The starting design is a 92-residue minibinder against a DUF4288 domain-containing protein.

Starting binder: GLILRPVNKDAKDVEFELDADARANGKPANPEDVFKFGLAYDEDSDTFYLIIIPKKGGQADIVSFPADKTEVTADIVFDNGDTVDVTLTRLN

Target: MFQLNAHVLPSIDSSQFGKAKGAYAIIFINYADIDGAYALAKFYIEEDGWVIDEIEDEYLLFTSAEDVSDEYQQYYHEALETGYSMLFNCYEKDDLVD

The two are predicted to dock like this:
């Protein structure tokens, strides 16, 4: 299980356009290799109506649910069942870090 | 066939035609009723990724190929027993 991290902006066609200025995304991907995990994450993020500003080069690899924080246990198990899960921490003001 | 473009439209201005032959429950099926198809591009490796997502759920699968390849074929069997045979052809 990979955890990837991204900074994203709302697409012009998204319901978030004009509401959220951006989001920090946490993406869990159930895949065999990191290159495939990045390709899947890019696809899922953009299909959900976001423009990728940056995907971080650093990632986490979990071989067991025990290594995942209690806060993220639900997302980890969702990704095991469905192949992926995402959470978006949206912000609406420019007073957040770029 | 289905026309696929990389999800990052600014990274590569390319189009592929996808021809797919899908089977569900041991019978021929409309490929877009069984699977979702996508295309991603990785600039660092100059590699395309054909992404195939079963609509029933479960893990996606990927067919990776270098950007200089203009035709790709693959036969994929998913854990649920559904299958898809794909041909992807570069249009430009």
């Amino acid at each position: 299980m990979f955890q990837l991290n991204a900074h994203v902006l709302p697409s012009i066609d998204s319901s978030q356009f004009g509401k959220a200025k951006g989001a920090y995304a946490i993406i869990f991907i159930n895949y065999a290799d990191i290159d495939g995990a990045y390709a899947l994450a890019k696809f899922y993020i953009e299909e959900d109506g976001w423009v990728i500003d940056e995907i971080e080069d650093e990632y986490l690899l979990f071989t067991s649910a025990e290594d995942v924080s209690d806060e993220y246990q639900q997302y980890y198990h969702e990704a095991l069942e469905t192949g992926y899960s995402m959470l978006f921490n949206c912000y609406e003001k420019d007073d957040l870090v770029d | 066939g289905l026309i696929l473009r990389p999800v990052n439209k600014d990274a590569k201005d390319v189009e592929f035609e996808l021809d797919a032959d899908a089977r569900a429950n041991g019978k021929p099926a409309n490929p877009e009723d069984v699977f979702k198809f996508g295309l991603a591009y990785d600039e660092d490796s100059d590699t395309f990724y054909l992404i195939i997502i079963p609509k029933k759920g479960g893990q996606a699968d990927i067919v990776s190929f270098p950007a200089d390849k203009t035709e790709v074929t693959a036969d994929i069997v998913f854990d649920n027993g559904d299958t898809v045979d794909v041909t992807l052809t570069r249009l430009n």

The binder lays its strands across a target helix, with Ala40, Tyr49, Ile51, Ile53 and Ile62 covering the target's Tyr31, Gly36, Ala39, Leu40, Phe43 and Tyr44. Nearby, binder Val7 meets target Phe43 and Glu46, and binder Lys36 pairs with target Glu47. Every structure and outcome here is computed rather than measured. All edits are to the binder, and the starting design is the first lead.

Problem: Does valine in place of Ile62 damage the interface?

Solution: No, it likely benefits binding, and this variant becomes the current lead. The smaller side chain still rests against target Tyr31, Gly36 and Leu40. A backbone hydrogen bond to Tyr31 appears and binder Ala60 reaches Leu40, suggesting a closer fit.

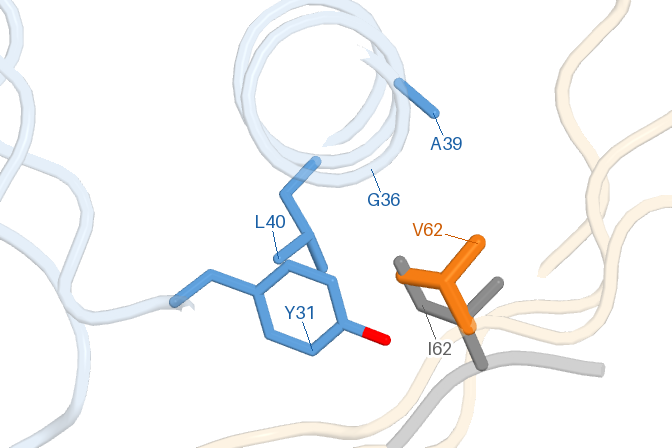
Valine (orange) in place of Ile62 (gray), with target Tyr31, Gly36, Ala39 and Leu40 (blue). Dashes in these pictures mark polar contacts in a single prediction; only those that persist from model to model count as bonds in the text.

Problem: Do arginine in place of Gly57 and serine in place of Ala60 together raise binding?

Solution: They don't; they lower predicted binding. Arg57 forms a salt bridge with target Glu81, and Ser60 trades target Leu40 for a hydrogen bond to Tyr44. However, binder Gly58 loses its backbone bond to Glu81, and binder Gln59 stops packing against target Asn30. Neither edit can be blamed alone.

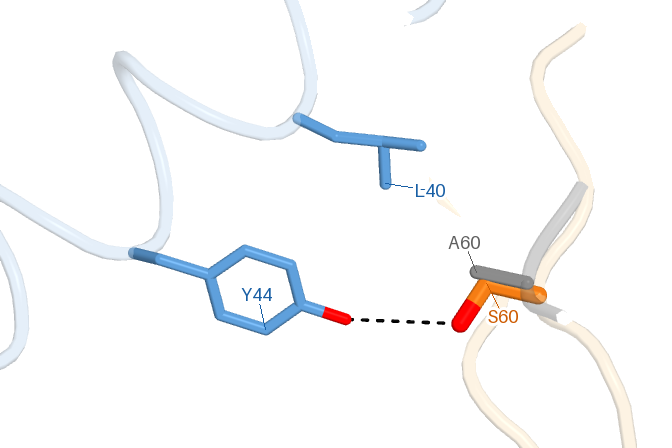
Serine in place of Ala60, with target Leu40 and Tyr44.

Problem: Is glutamate in place of Val62 beneficial, detrimental, or neutral?

Solution: Detrimental, by prediction. The backbone bond to target Tyr31 survives, but contact with Leu40 goes, and the new negative charge lies near target Asp33, which probably repels it.

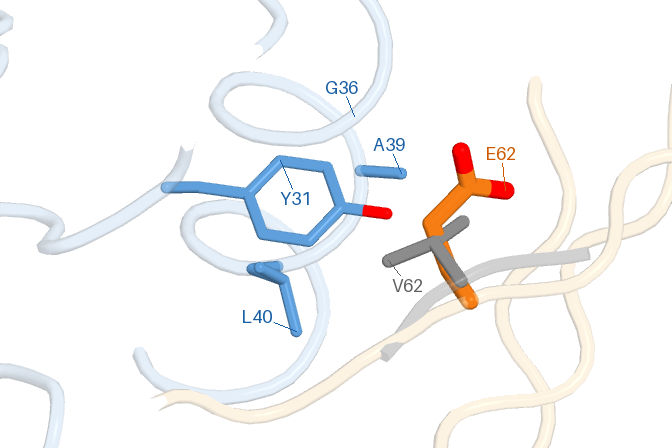
Glutamate in place of Val62, with target Tyr31, Gly36 and Leu40.

Problem: Does the variant with arginine in place of Ala60 lose affinity?

Solution: Yes, predicted affinity falls. Arginine keeps target Leu40 and hydrogen-bonds to Tyr44 and the Thr82 backbone. Yet binder Gly58 and Gln59 lose their bonds to target Glu81 and Asn30, so accommodating the long side chain may unsettle the loop.

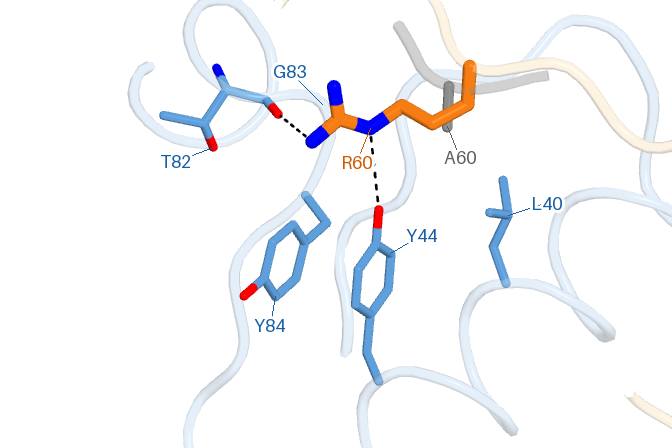
Arginine in place of Ala60, with target Leu40, Tyr44 and Thr82.

Problem: How should glycine in place of Val62 rank against the current lead?

Solution: Far below it in predicted binding. Valine rests on target Tyr31, Gly36 and Leu40, whereas the glycine variant cannot be placed reliably. Removing the side chain plausibly sacrifices that packing and loosens the strand.

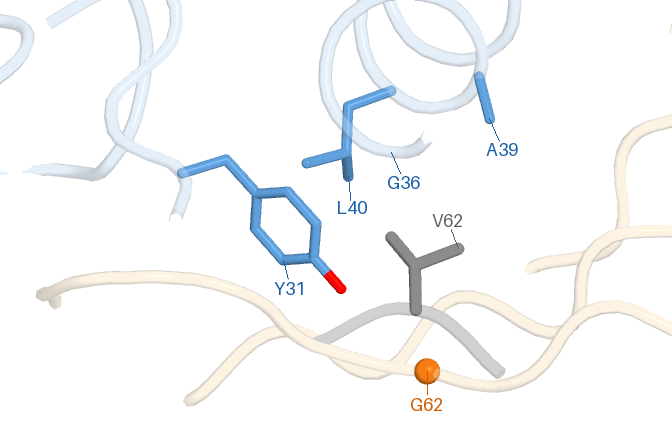
Glycine in place of Val62, with target Tyr31, Gly36 and Leu40.

Problem: Do threonine in place of Gly57 and asparagine in place of Gly58 damage the interface?

Solution: No, they likely benefit binding, and both join the current lead. The new residues only graze the target around Thr82, and the loop loses hydrogen bonds from position 58 to target Glu81 and from Gln59 to target Asn30. Elsewhere, binder Val7 and Tyr41 gain contact with target Lys42, and binder Ala40 with target Ala39. A shift in seating may explain the gain, which neither edit can claim alone.

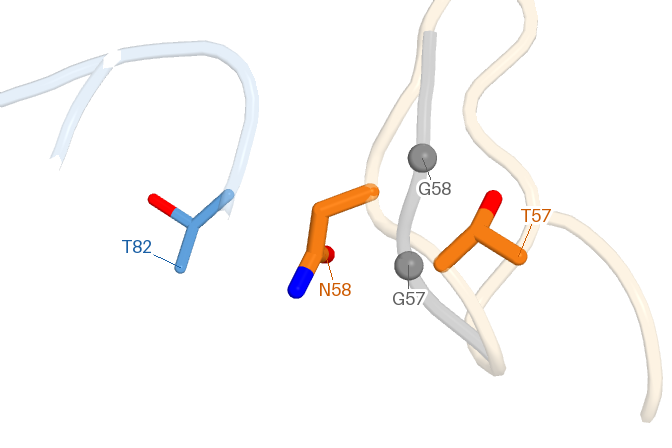
Threonine in place of Gly57 and asparagine in place of Gly58, with target Thr82 and the old binder overlaid on the new pose.

Problem: Does threonine in place of Val7 raise binding?

Solution: It doesn't; predicted binding is about flat, and valine stays. Similarly shaped, threonine keeps target Phe43 and Glu46, exchanges Lys42 for Glu47, and hydrogen-bonds to Glu46.

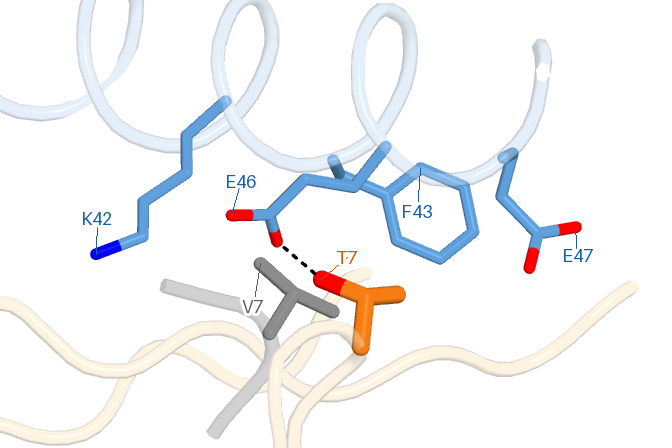
Threonine in place of Val7, with target Lys42, Phe43, Glu46 and Glu47.

Problem: Which label fits leucine in place of Ile51: beneficial, detrimental, or neutral?

Solution: Neutral in the prediction, so isoleucine stays. Both isomers reach from the strand to target Ala39, Leu40 and Phe43, apparently covering this hydrophobic patch about equally well.

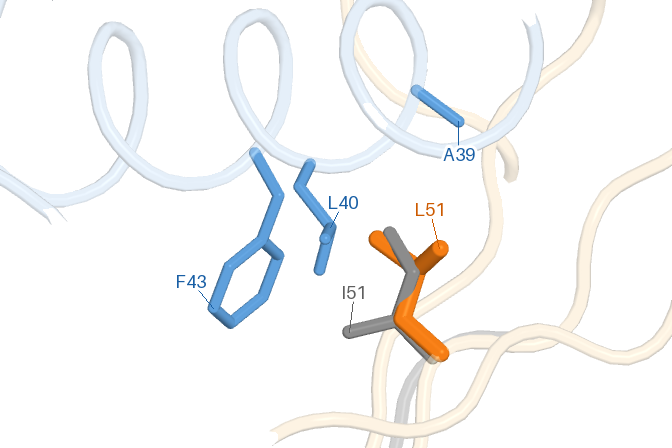
Leucine in place of Ile51, with target Ala39, Leu40 and Phe43.

Problem: Does the variant with phenylalanine in place of Ile51 lose affinity?

Solution: Yes, predicted affinity drops sharply. No dependable bound arrangement emerges. The rigid ring is probably too bulky for the space that isoleucine or leucine fills against target Ala39, Leu40 and Phe43.

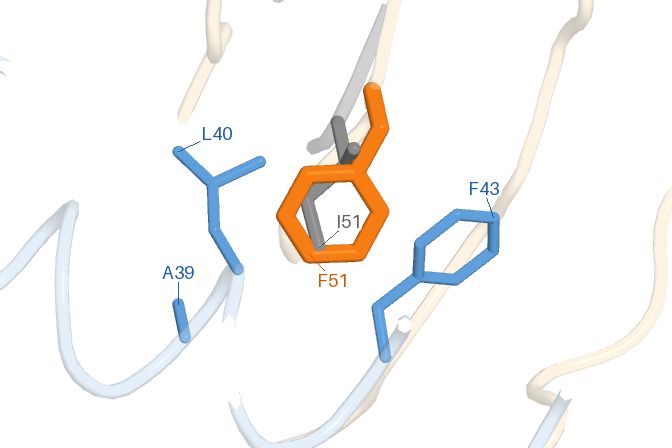
Phenylalanine in place of Ile51, with target Ala39, Leu40 and Phe43.

Problem: Where should serine in place of Val7 rank against the current lead?

Solution: Below it in modelled binding. Serine hydrogen-bonds to target Glu46 but gives up valine's packing against Lys42, Phe43 and Glu46. Threonine makes that bond while still packing, which suggests that packing matters more here.

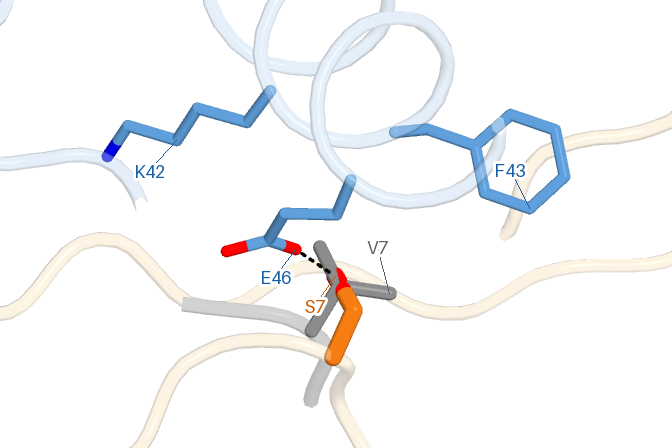
Serine in place of Val7, with target Lys42, Phe43 and Glu46.

Problem: Do tyrosine in place of Gln59 and isoleucine in place of Ala60 damage the interface?

Solution: Yes, binding likely suffers greatly. Tyrosine loses glutamine's hydrogen bond to the target Glu81 backbone and finds no lasting partner. Isoleucine keeps target Leu40 and adds Gly83, but binder Val7 and Tyr41 release target Lys42. The two edits' shares cannot be separated.

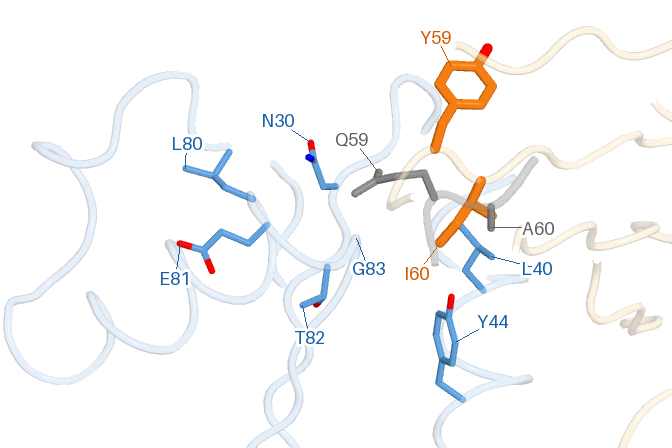
Tyrosine in place of Gln59 and isoleucine in place of Ala60, with target Leu40, Glu81 and Gly83.

Problem: Does arginine in place of Lys36 raise binding?

Solution: It doesn't; computed binding is roughly unchanged, and lysine stays. Arginine loses the packing against target Phe43 and Glu47 but preserves the Glu47 salt bridge, so charge seems the main requirement.

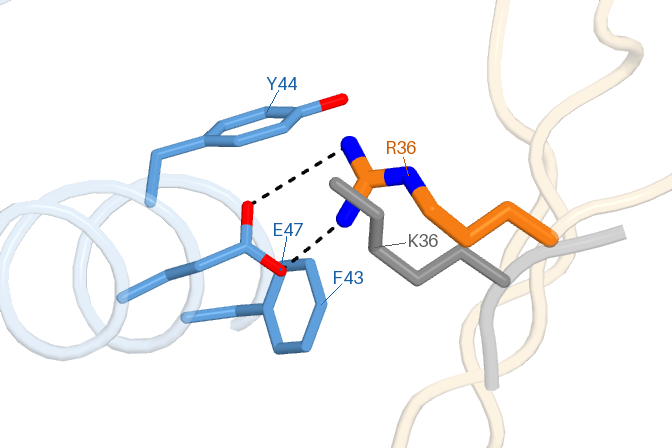
Arginine in place of Lys36, with target Phe43, Tyr44 and Glu47.

Problem: Are tyrosine in place of Val7 and serine in place of Gln59 together beneficial, detrimental, or neutral?

Solution: Strongly detrimental, as modelled. Tyrosine retains target Phe43 and Glu46 but loses Lys42, while serine seems too short to replace glutamine's bond to the target Glu81 backbone. Either edit, or both, could be responsible.

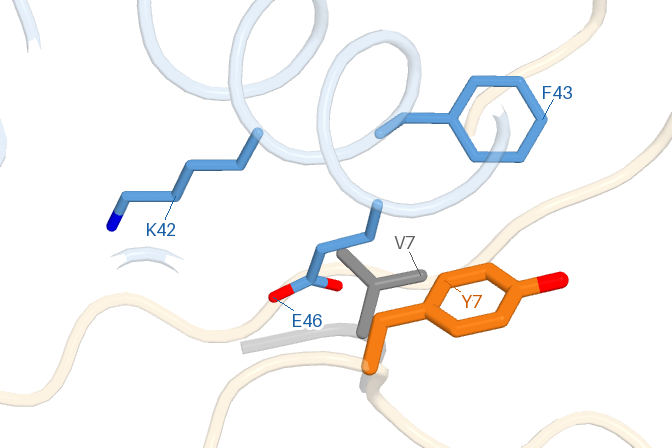
Tyrosine in place of Val7, with target Lys42, Phe43 and Glu46.

Problem: Does the variant with tyrosine in place of Lys36 lose affinity?

Solution: Yes, a loss is predicted. Uncharged tyrosine holds neither target Phe43 nor Glu47, and contacts elsewhere with target Ala39 and Lys42 fade. Since arginine is tolerated, the missing salt bridge is the likely cause.

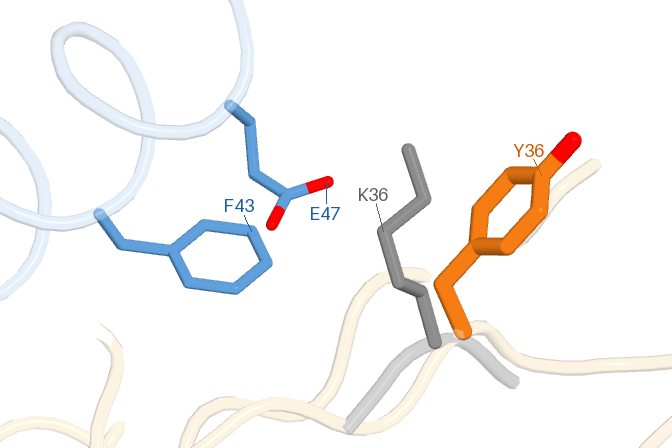
Tyrosine in place of Lys36, with target Phe43 and Glu47.

Problem: How should valine in place of Ala40 rank against the current lead?

Solution: Above it in predicted binding, so the edit is kept. Alanine touches only target Ala39, while valine also reaches Lys42 and Phe43. Wider nonpolar coverage of the helix apparently outweighs the Lys42 contacts that binder Val7 and Tyr41 lose. Binder Gln59 also gains a bond to the target Leu80 backbone.

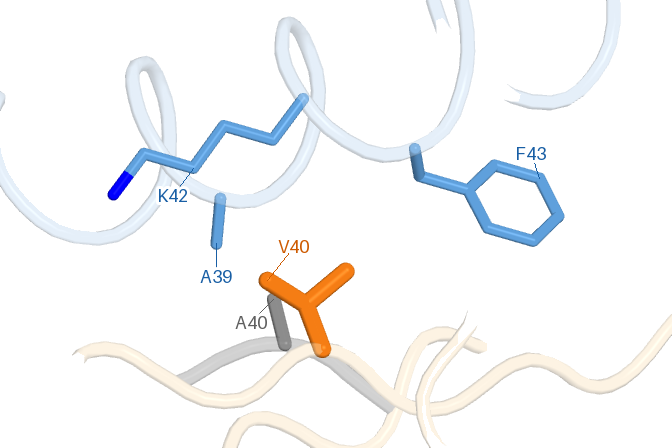
Valine in place of Ala40, with target Ala39, Lys42 and Phe43.

Problem: Does asparagine in place of Gln59 damage the interface?

Solution: Yes, binding likely suffers. Glutamine hydrogen-bonds to the backbone of target Leu80 and Glu81. Asparagine makes no stable contact, probably because its amide sits on a chain one carbon shorter.

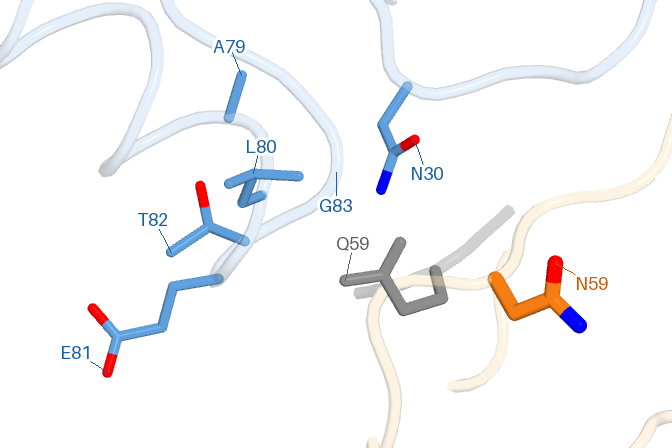
Asparagine in place of Gln59, with target Leu80 and Glu81.

Problem: Does glutamine in place of Thr57 raise binding?

Solution: It doesn't; it lowers predicted binding. Threonine's light touch on target Glu81 and Thr82 disappears, as do binder Gln59's bonds to the target backbone. Threonine may help mainly by shaping the loop.

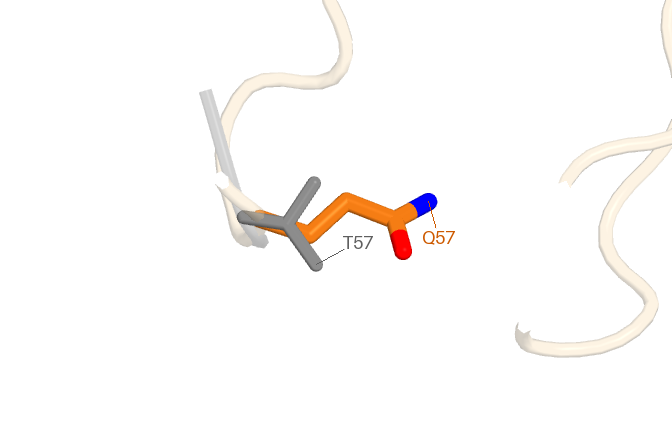
Glutamine in place of Thr57, with no target residue near enough to show.

Problem: Is isoleucine in place of Asn58 beneficial, detrimental, or neutral?

Solution: Detrimental, by prediction. Isoleucine keeps target Thr82 and adds Glu81, but binder Gln59 again loses its bonds to target Leu80 and Glu81, which the extra packing apparently cannot repay.

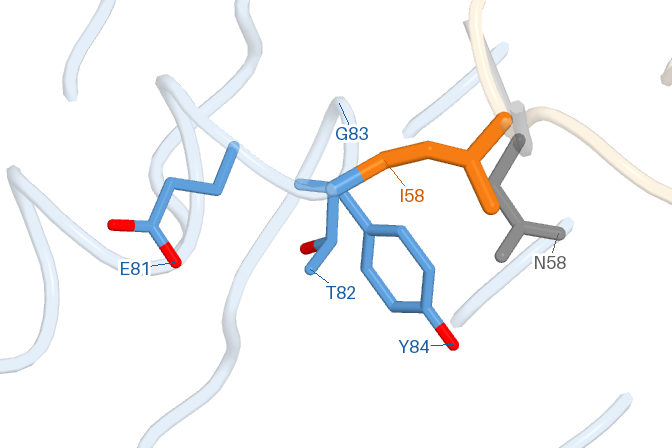
Isoleucine in place of Asn58, with target Glu81 and Thr82.

The best design overall carries valine in place of Ala40, threonine in place of Gly57, asparagine in place of Gly58 and valine in place of Ile62. It ranks far above the start in predicted binding, with a confidently modelled interface.

Final binder: GLILRPVNKDAKDVEFELDADARANGKPANPEDVFKFGLVYDEDSDTFYLIIIPKKTNQADVVSFPADKTEVTADIVFDNGDTVDVTLTRLN

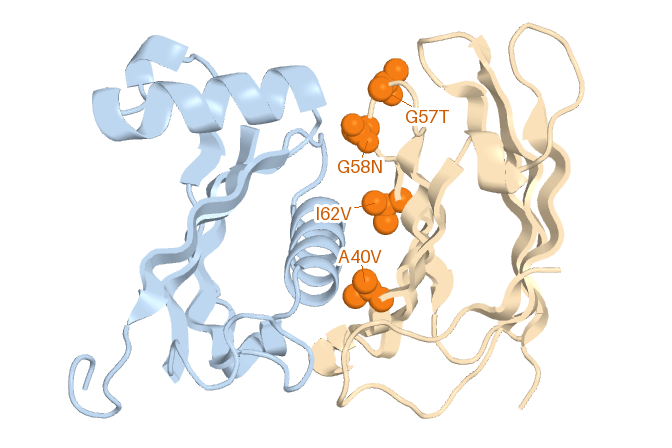
The final complex, with the target pale blue, the binder pale orange and side chains that differ from the start as orange spheres.

Against this target, the predictions favor moderately sized aliphatic side chains over the patch formed by its Tyr31, Gly36, Ala39, Leu40 and Phe43. That means valine at binder positions 40 and 62 and isoleucine or leucine at 51, alongside the unvaried Tyr49 and Ile53. They also favor a positive charge at binder position 36 for target Glu47, and a small branched residue, valine or threonine, at 7. In the binder's loop, they prefer Thr57, Asn58 and a compact Ala60 around Gln59, whose amide reaches the backbone of target Leu80 and Glu81.

They disfavor phenylalanine at binder position 51, glycine or a negative charge at 62, tyrosine at 36, serine at 7 and a shorter side chain at 59. Loop edits that add contacts of their own while costing their neighbors hydrogen bonds usually fare worse too.